The target is a bacterial ArsR family transcriptional regulator.

Target sequence: MIEVLLGSKNAERVLIFLLSREEGYAREIASFYQTDLKSIQMQLDKFEKGGVLVSRLVGKTRPYMFNPRYPFLNELKSLLEKAFSFYPAKEQNELTLNRRRPRSKGKTL

Starting minibinder sequence: DDEDENQDDGLSDDTVTILVIPLLNAALEEAHRLLPGADEDTVMITAIRMAIASSRQRGFYKVARRHRRFLRAFKEQHQ

In silico complex, binder last:
């Protein structure tokens, strides 16, 4: 559904992945969706150029995350959360599976 | 409507994708203000229609076309 607004399935995929897991790098996202790495990288680059995402090199990877200074960040996340709520339960569960890093030591919630 | 598909605003696909987000989000804020207490689907449909009109008024016909396609997809999935 959001793929229609964003112009491609991989555009939706990168944003939904980052909504669900807070950060991710291109190969990680491409592997999760079992899709072309170059296509995922192109979408990440597009959103970074457009100010929606930021990235930086951390060791051998370049994790992306939402730009905290993006002026429509909360509204975009709300739109993505609404779209995610209509995903099949199987896909929702796969996105929320524990592929993200463990919480920091000493943190509780 | 279909007339947006026959018009060209010169915008690249990447630029269109970046523009659809702020125009829809601005329309969502206005739709929430105009429709207090309405259900979320009604607010969204109203906002998408406002984004179509706003995009057309600005001459962003590719942006309007993207929002119109989104409106059809949203209605099919939620109605």
């Amino acid at each position: 559904m959001i793929e229609v607004l964003l112009g491609s399935k991989n555009a939706e995929r990168v944003l939904i992945f980052l909504l669900s897991r807070e950060e991710g790098y291109a190969r990680e996202i491409a592997s999760f969706y079992q899709t072309d790495l170059k296509s995922i990288q192109m979408q990440l680059d597009k959103f970074e150029k457009g100010g929606v995402l930021v990235s930086r090199l951390v060791g051998k990877t370049r994790p992306y995350m939402f730009n905290p200074r993006y002026p429509f960040l909360n509204e975009l996340k709300s739109l993505l959360e609404k779209a995610f709520s209509f995903y099949p339960a199987k896909e929702q569960n796969e996105l929320t599976l524990n592929r993200r890093r463990p919480r920091s030591k000493g943190k509780t919630l | 409507d279909d007339e947006d598909e026959n018009q060209d605003d010169g915008l690249s696909d990447d630029t269109v994708t970046i523009l659809v987000i702020p125009l829809l989000n601005a329309a969502l804020e206005e739709a929430h203000r105009l429709l207090p207490g309405a259900d979320e689907d009604t607010v969204m449909i109203t906002a998408i229609r406002m984004a179509i009109a706003s995009s057309r008024q600005r001459g962003f016909y590719k942006v309007a076309r993207r929002h119109r396609r989104f409106l059809r997809a949203f209605k099919e999935q939620h109605q």

All structures and binding outcomes here are computed predictions, not measurements.

What happens with alanine in place of both Val20 and Glu29 in the binder's first helix? Val20 rests against the target's Leu5, and Glu29 lies near the target's Glu75, another negative charge.

Result: The variant ranks far higher and becomes the running best. Ala20 only grazes Leu5, while Ala29 packs against the target's Phe72 and Glu75. Relief of charge repulsion, more room at position 20, or both may be responsible.

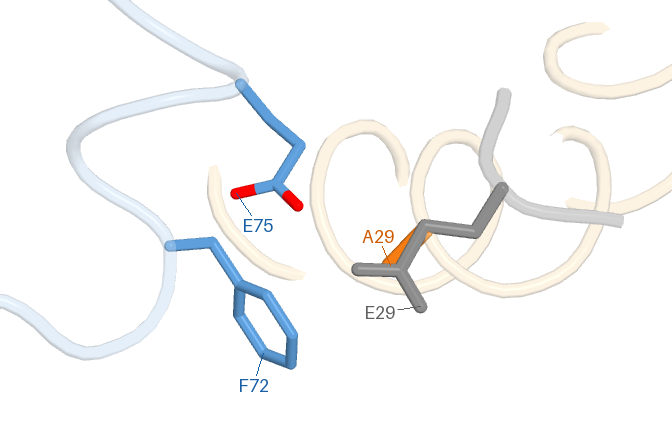
Alanine in place of Glu29, with the old side chain gray, the new one orange and the target's Phe72 and Glu75 blue. Each close-up shows one of several predicted models, with close polar atoms joined by dashes; the text follows the consensus of the predictions, so the two can differ.

How does the binder fare with isoleucine in place of Thr17, leucine in place of Ile21 and glycine in place of Asn25? Thr17 hydrogen-bonds to the target's Leu6 backbone, Ile21 touches its Leu6, Tyr70 and Leu76, and Asn25 its Phe72, Glu75 and Leu76.

Result: The rank is about the same, and the running best stays. Ile17 loses the hydrogen bond, Leu21 meets the target's Leu5 and Leu6, and Gly25 makes little contact. Gains and losses may be cancelling.

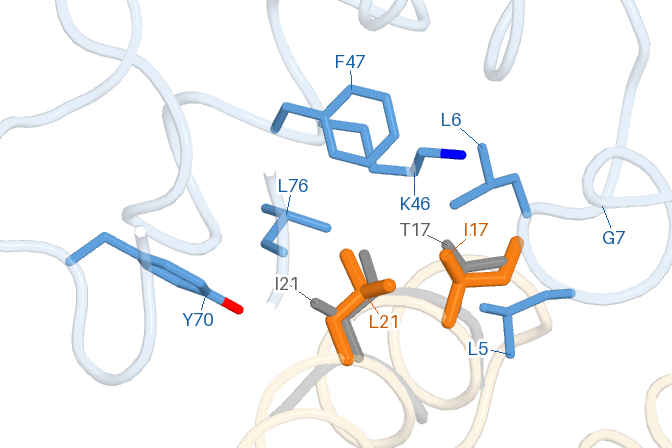
Leucine in place of Ile21 and isoleucine in place of Thr17, near the target's Leu5, Leu6, Tyr70 and Leu76.

What about isoleucine in place of Asn25, which faces the target's Phe72, Glu75 and Leu76 from the first helix?

Result: This mutation is predicted to improve binding and is carried forward. Ile25 touches the same residues, so the benefit plausibly comes from removing a polar amide from a largely hydrophobic patch.

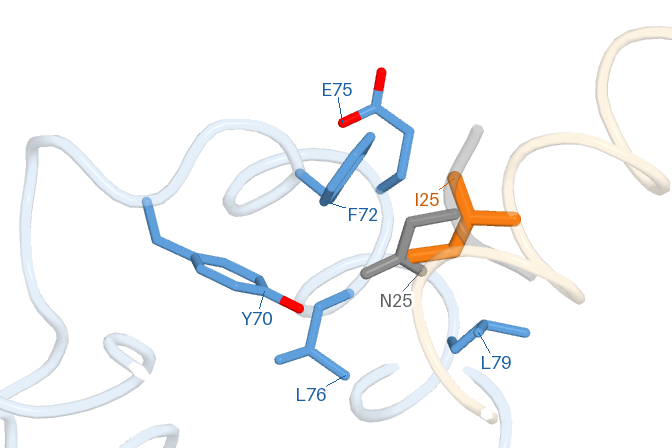
Isoleucine in place of Asn25, beside the target's Phe72, Glu75 and Leu76.

What is the effect of leucine in place of His78, which brushes the target's Met1 from the end of the third helix?

Result: Predicted binding hardly changes, and the mutation is not kept. Leu78 has no lasting contact with the target, so its added hydrophobicity probably goes unused here.

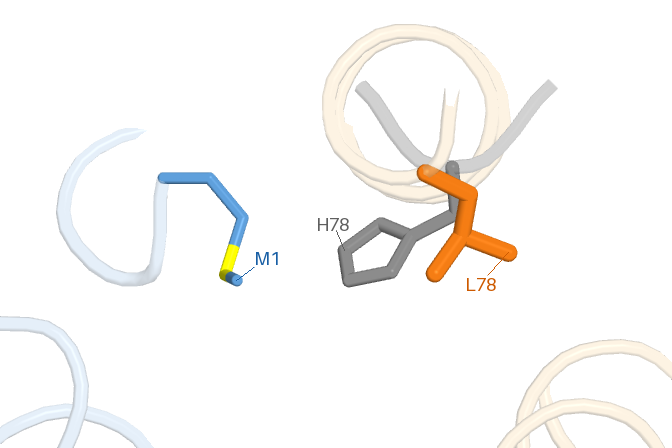
Leucine in place of His78, near the target's Met1.

What if arginine in place of His32 accompanies leucine in place of His78? His32, in the first helix, has no steady target contact, and His78 skims the target's Met1.

Result: The variant ranks about level with the running best, which stands. Neither new side chain settles against the target, which may explain the tie.

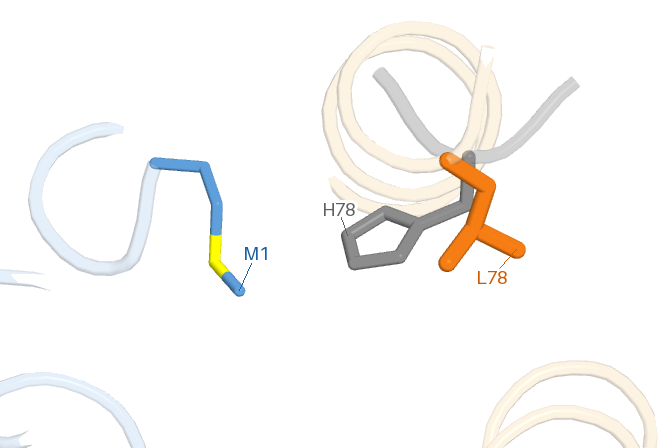
Leucine in place of His78 in the paired variant, with the target's Met1.

What comes of alanine in place of Gln77, a third-helix residue that just reaches the target's Met1?

Result: The rank is essentially unchanged, and Gln77 stays. Ala77 loses the faint contact, which apparently contributes little.

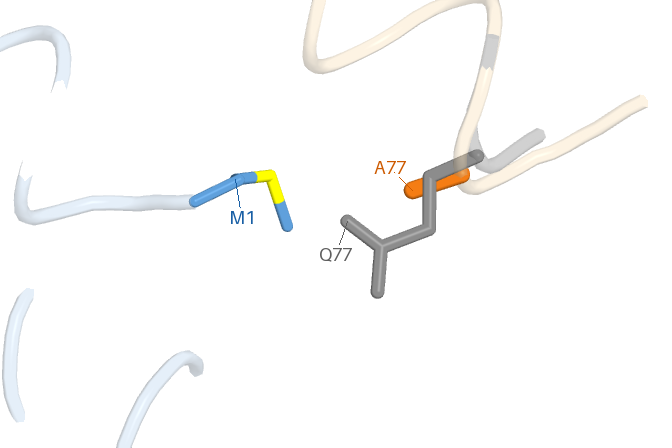
Alanine in place of Gln77, near the target's Met1.

How does arginine in place of His32 do alone, given that the histidine has no stable partner on the target?

Result: It makes little difference to predicted binding and is not adopted. Arg32 likewise finds no partner in this setting.

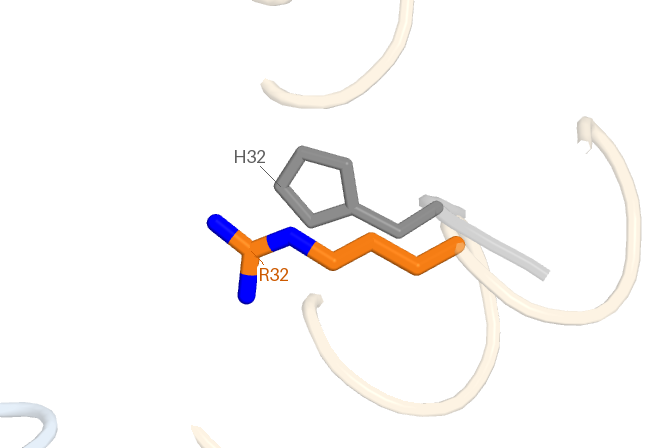
Arginine in place of His32, with no target residue close enough to draw.

What follows from alanine in place of Arg66 and tryptophan in place of Phe74, both in the third helix? Arg66 hydrogen-bonds to the backbone of the target's Leu5 and Leu6, and Phe74 lies against its Met1.

Result: The pair is predicted to impair binding greatly and is dropped. Ala66 forms neither hydrogen bond and only grazes the target's Val4, while Trp74 touches its Met1 and Lys82. Losing the arginine is a plausible cause, but the larger ring could also contribute.

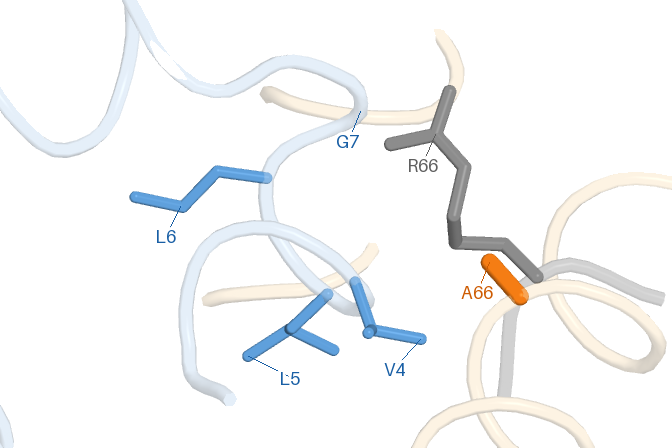
Alanine in place of Arg66, beside the target's Val4, Leu5, Leu6 and Gly7.

Where does leucine in place of Ile25 rank? The isoleucine sits against the target's Phe72, Glu75 and Leu76.

Result: It ranks about the same, so Ile25 remains. Leu25 keeps those contacts and adds the target's Leu79, suggesting that these equally sized hydrophobic side chains are interchangeable here.

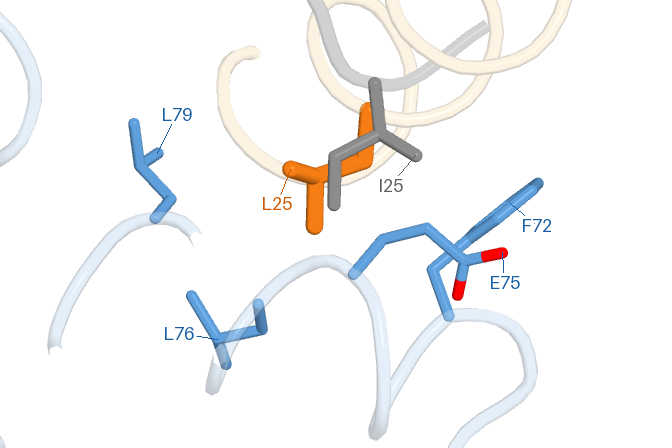
Leucine in place of Ile25, with the target's Phe72, Glu75, Leu76 and Leu79.

What happens with glutamine in place of Thr17? This first-helix threonine hydrogen-bonds to the target's Leu6 backbone and packs against its Leu6, Lys46 and Phe47.

Result: The variant ranks far lower and is set aside. Gln17 still touches Leu6 and Phe47, but hydrogen-bonds to the target's Gln43 instead. The earlier variant with Ile17 also loses the backbone bond yet holds its rank, so a poor fit of the long polar side chain may matter more than the bond itself.

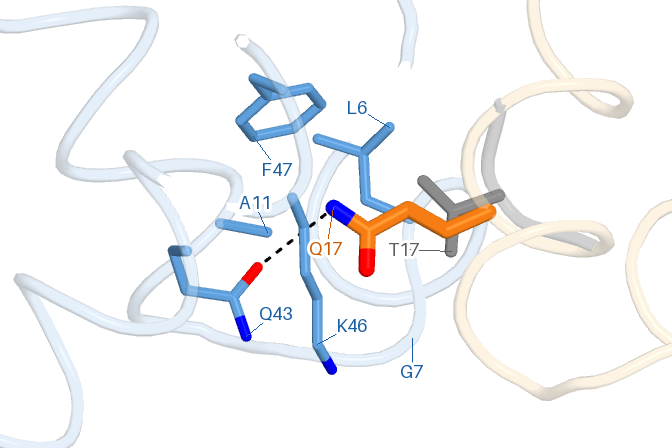
Glutamine in place of Thr17, among the target's Leu6, Gln43, Lys46 and Phe47.

What about arginine in place of His32 together with alanine in place of Gln77? His32 has no steady target contact, and Gln77 lightly touches the target's Met1.

Result: Predicted binding holds steady, and neither mutation is kept. Arg32 stays unengaged and Ala77 only brushes Met1, leaving the interface much as it is.

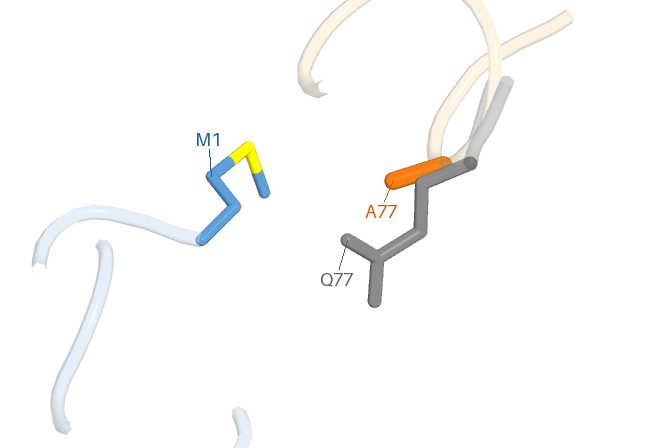
Alanine in place of Gln77 in the paired variant, near the target's Met1.

How does the binder respond to methionine in place of Ala20, which just reaches the target's Leu5 from the first helix?

Result: This is predicted to impair binding sharply, and Ala20 stays. Met20 packs against Leu5, but the binder's Phe70 and Ala73 lose contact with the target's Ile2 and Val4, respectively. The longer side chain may wedge the third helix away from the target.

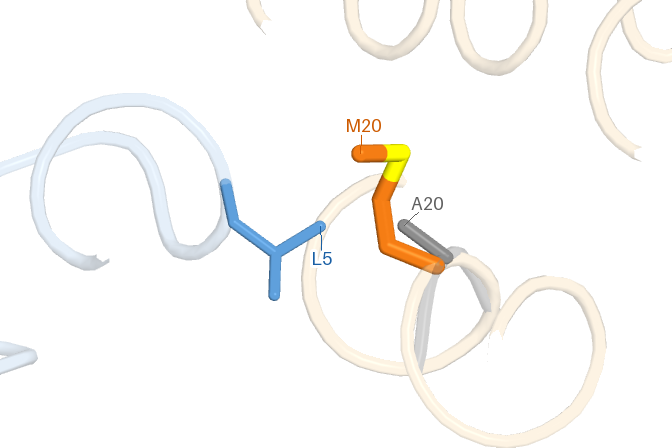
Methionine in place of Ala20, beside the target's Leu5.

What is the effect of lysine in place of Leu24, a first-helix residue that leans on the target's Leu5?

Result: The variant ranks far lower and is discarded. Its placement on the target is too uncertain for new contacts to be described. A likely reason is the cost of burying a charge against a hydrophobic surface.

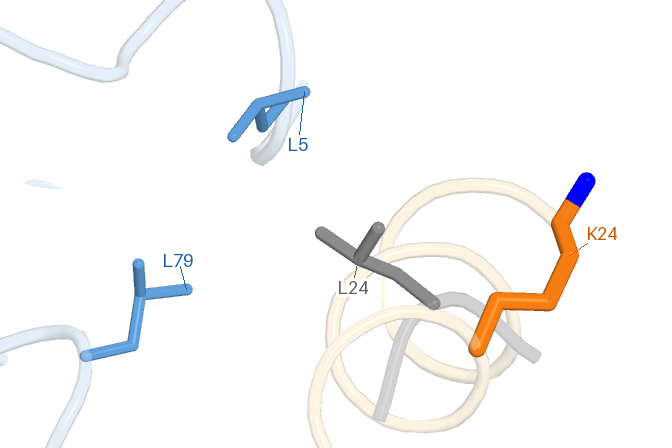
Lysine in place of Leu24, with the target's Leu5 and Leu79.

What comes of tryptophan in place of Ala73, which meets the target's Val4 from the third helix?

Result: It ranks lower, so Ala73 is retained. Trp73 touches the target's Met1 as well as Val4, while the binder's Phe70 loses Met1. The large ring may be displacing existing packing.

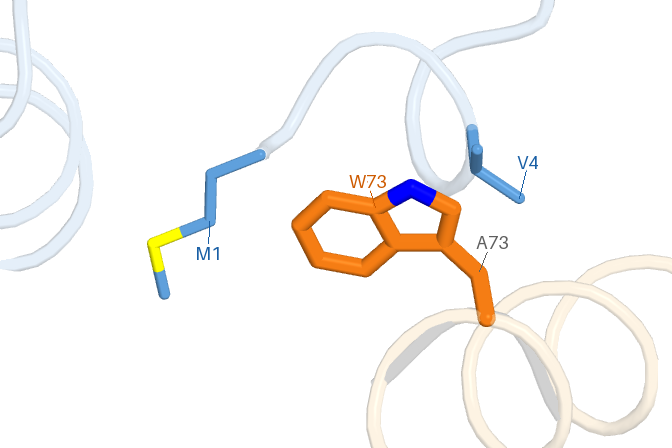
Tryptophan in place of Ala73, beside the target's Met1 and Val4.

And what of tryptophan in place of Ile25, which contacts the target's Phe72, Glu75 and Leu76?

Result: The mutation is predicted to impair binding severely and is not kept. Trp25 retains these partners and adds the target's Leu79, just as leucine does, so the contacts alone do not explain the fall. The rigid ring may simply be too bulky.

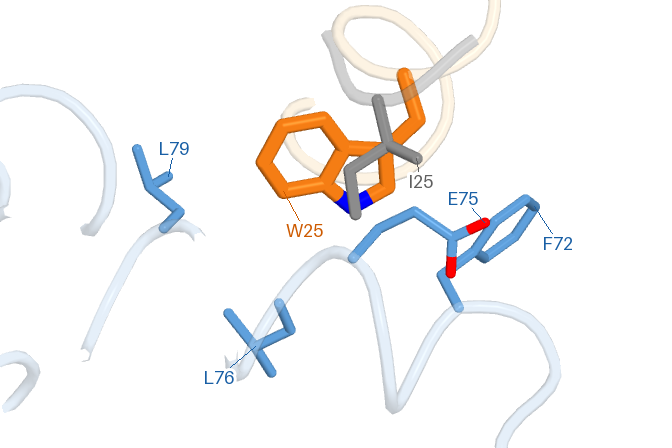
Tryptophan in place of Ile25, with the target's Phe72, Glu75, Leu76 and Leu79.

What happens with glycine in place of Ile25, arginine in place of His32 and leucine in place of His78? Ile25 packs against the target's Phe72, Glu75 and Leu76, His32 has no steady partner, and His78 grazes the target's Met1.

Result: The variant ranks higher and becomes the running best. Gly25 makes only light contact, Arg32 hydrogen-bonds to the target's Ser78, and Leu78 brushes its Lys82 and Phe86. The binder's Ile21 gains the target's Tyr70 and Leu76, and the binder's Leu24 gains the target's Leu79. Glycine may let the first helix settle closer, but no single mutation can take the credit.

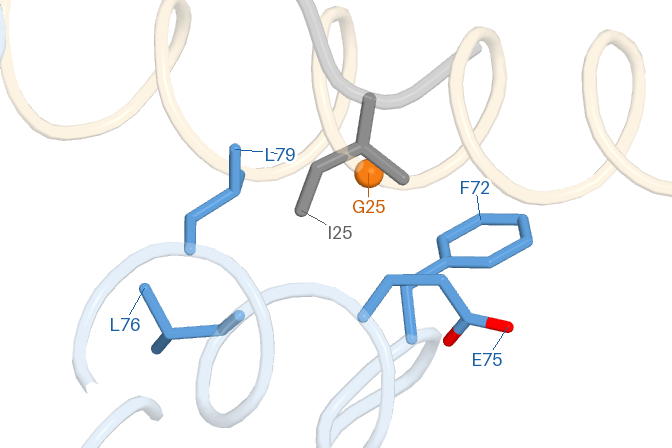
Glycine in place of Ile25, facing the target's Phe72, Glu75, Leu76 and Leu79.

How does alanine in place of Ile21 fare? This first-helix isoleucine lies among the target's Leu6, Tyr70 and Leu76.

Result: It ranks far lower, and Ile21 stays. Ala21 scarcely reaches Tyr70 and Leu76 and loses Leu6, probably leaving a hydrophobic hollow unfilled.

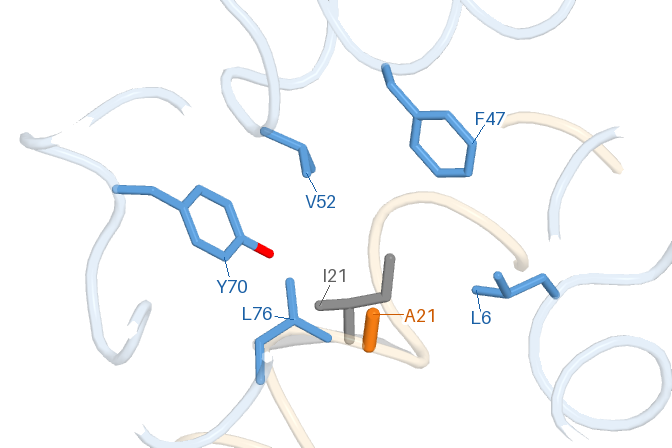
Alanine in place of Ile21, among the target's Leu6, Tyr70 and Leu76.

What about phenylalanine in place of Ala20, which lightly touches the target's Leu5?

Result: Predicted binding is greatly impaired, and the mutation is dropped. Phe20 reaches the target's Leu5, Leu6 and Leu79, but these lose their respective contacts with the binder's Leu24, Ile21 and Leu28. As with methionine, bulk here seems to disrupt the surrounding packing.

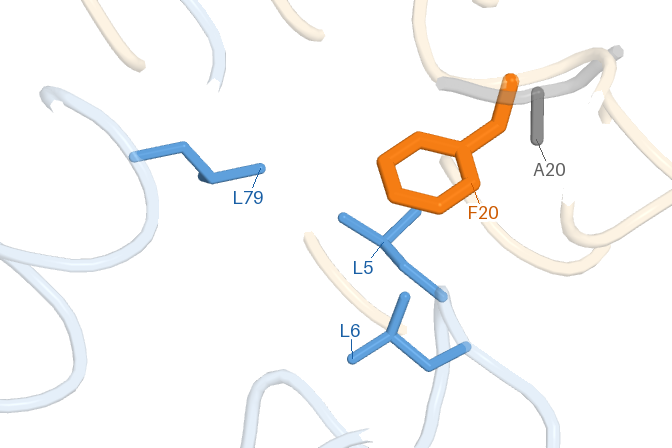
Phenylalanine in place of Ala20, with the target's Leu5, Leu6 and Leu79.

What follows from leucine in place of Ala29, alanine in place of Met44 and proline in place of Arg69? Ala29 touches the target's Phe72 and Glu75, Met44 in the second helix meets its Ser78, Leu79 and Lys82, and Arg69 in the third grazes its Val4.

Result: The variant ranks far lower and is not adopted. Leu29 keeps the same partners, Ala44 loses its target contacts, and Pro69 rests against Val4. Lost methionine packing and a proline within a helix are both plausible causes, though the mutations cannot be separated.

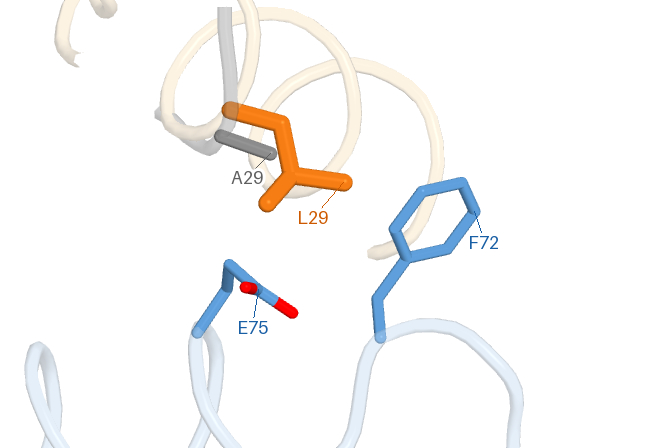
Leucine in place of Ala29, beside the target's Phe72 and Glu75.

The best design overall ranks far higher than the start. It has alanine in place of Val20 and Glu29, glycine in place of Asn25, arginine in place of His32 and leucine in place of His78.

Final sequence: DDEDENQDDGLSDDTVTILAIPLLGAALAEARRLLPGADEDTVMITAIRMAIASSRQRGFYKVARRHRRFLRAFKEQLQ

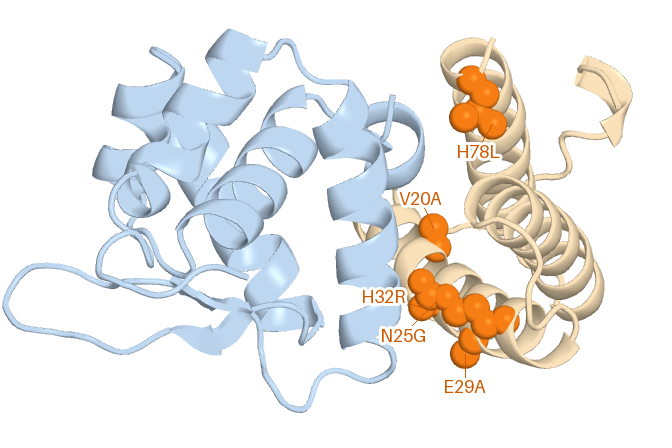
The final complex, with the target pale blue, the binder pale orange and the side chains that differ from the start as orange spheres.

Against this target, the predictions favor a first helix that fits closely onto a hydrophobic surface. The binder's Ile21 and Leu24 supply medium-sized nonpolar side chains for the target's Leu5, Leu6, Tyr70, Leu76 and Leu79, while the compact Thr17 reaches the target's Leu6 backbone. Small residues are favored around them: alanine at binder position 20, and probably at 29, opposite the target's Glu75. Binder position 25 accepts isoleucine or leucine, but ranks best as glycine in combination with Arg32 and Leu78.

The modelled interface also draws on the other helices, although these roles are not tested singly. The binder's Met44 covers the target's Leu79, Asp41 forms a salt bridge with the target's Lys82, Arg66 hydrogen-bonds to the target's Leu5 backbone, and Phe70 and Phe74 lay aromatic rings against the target's N-terminal end.

The predictions disfavor bulky side chains at binder position 20, tryptophan at 25 or 73, lysine at 24, glutamine at 17 and a side chain as short as alanine at 21. A negative charge at 29 and proline in the third helix are also suspect. Overall, they favor side chains that fit the available space over those that merely touch more of the target.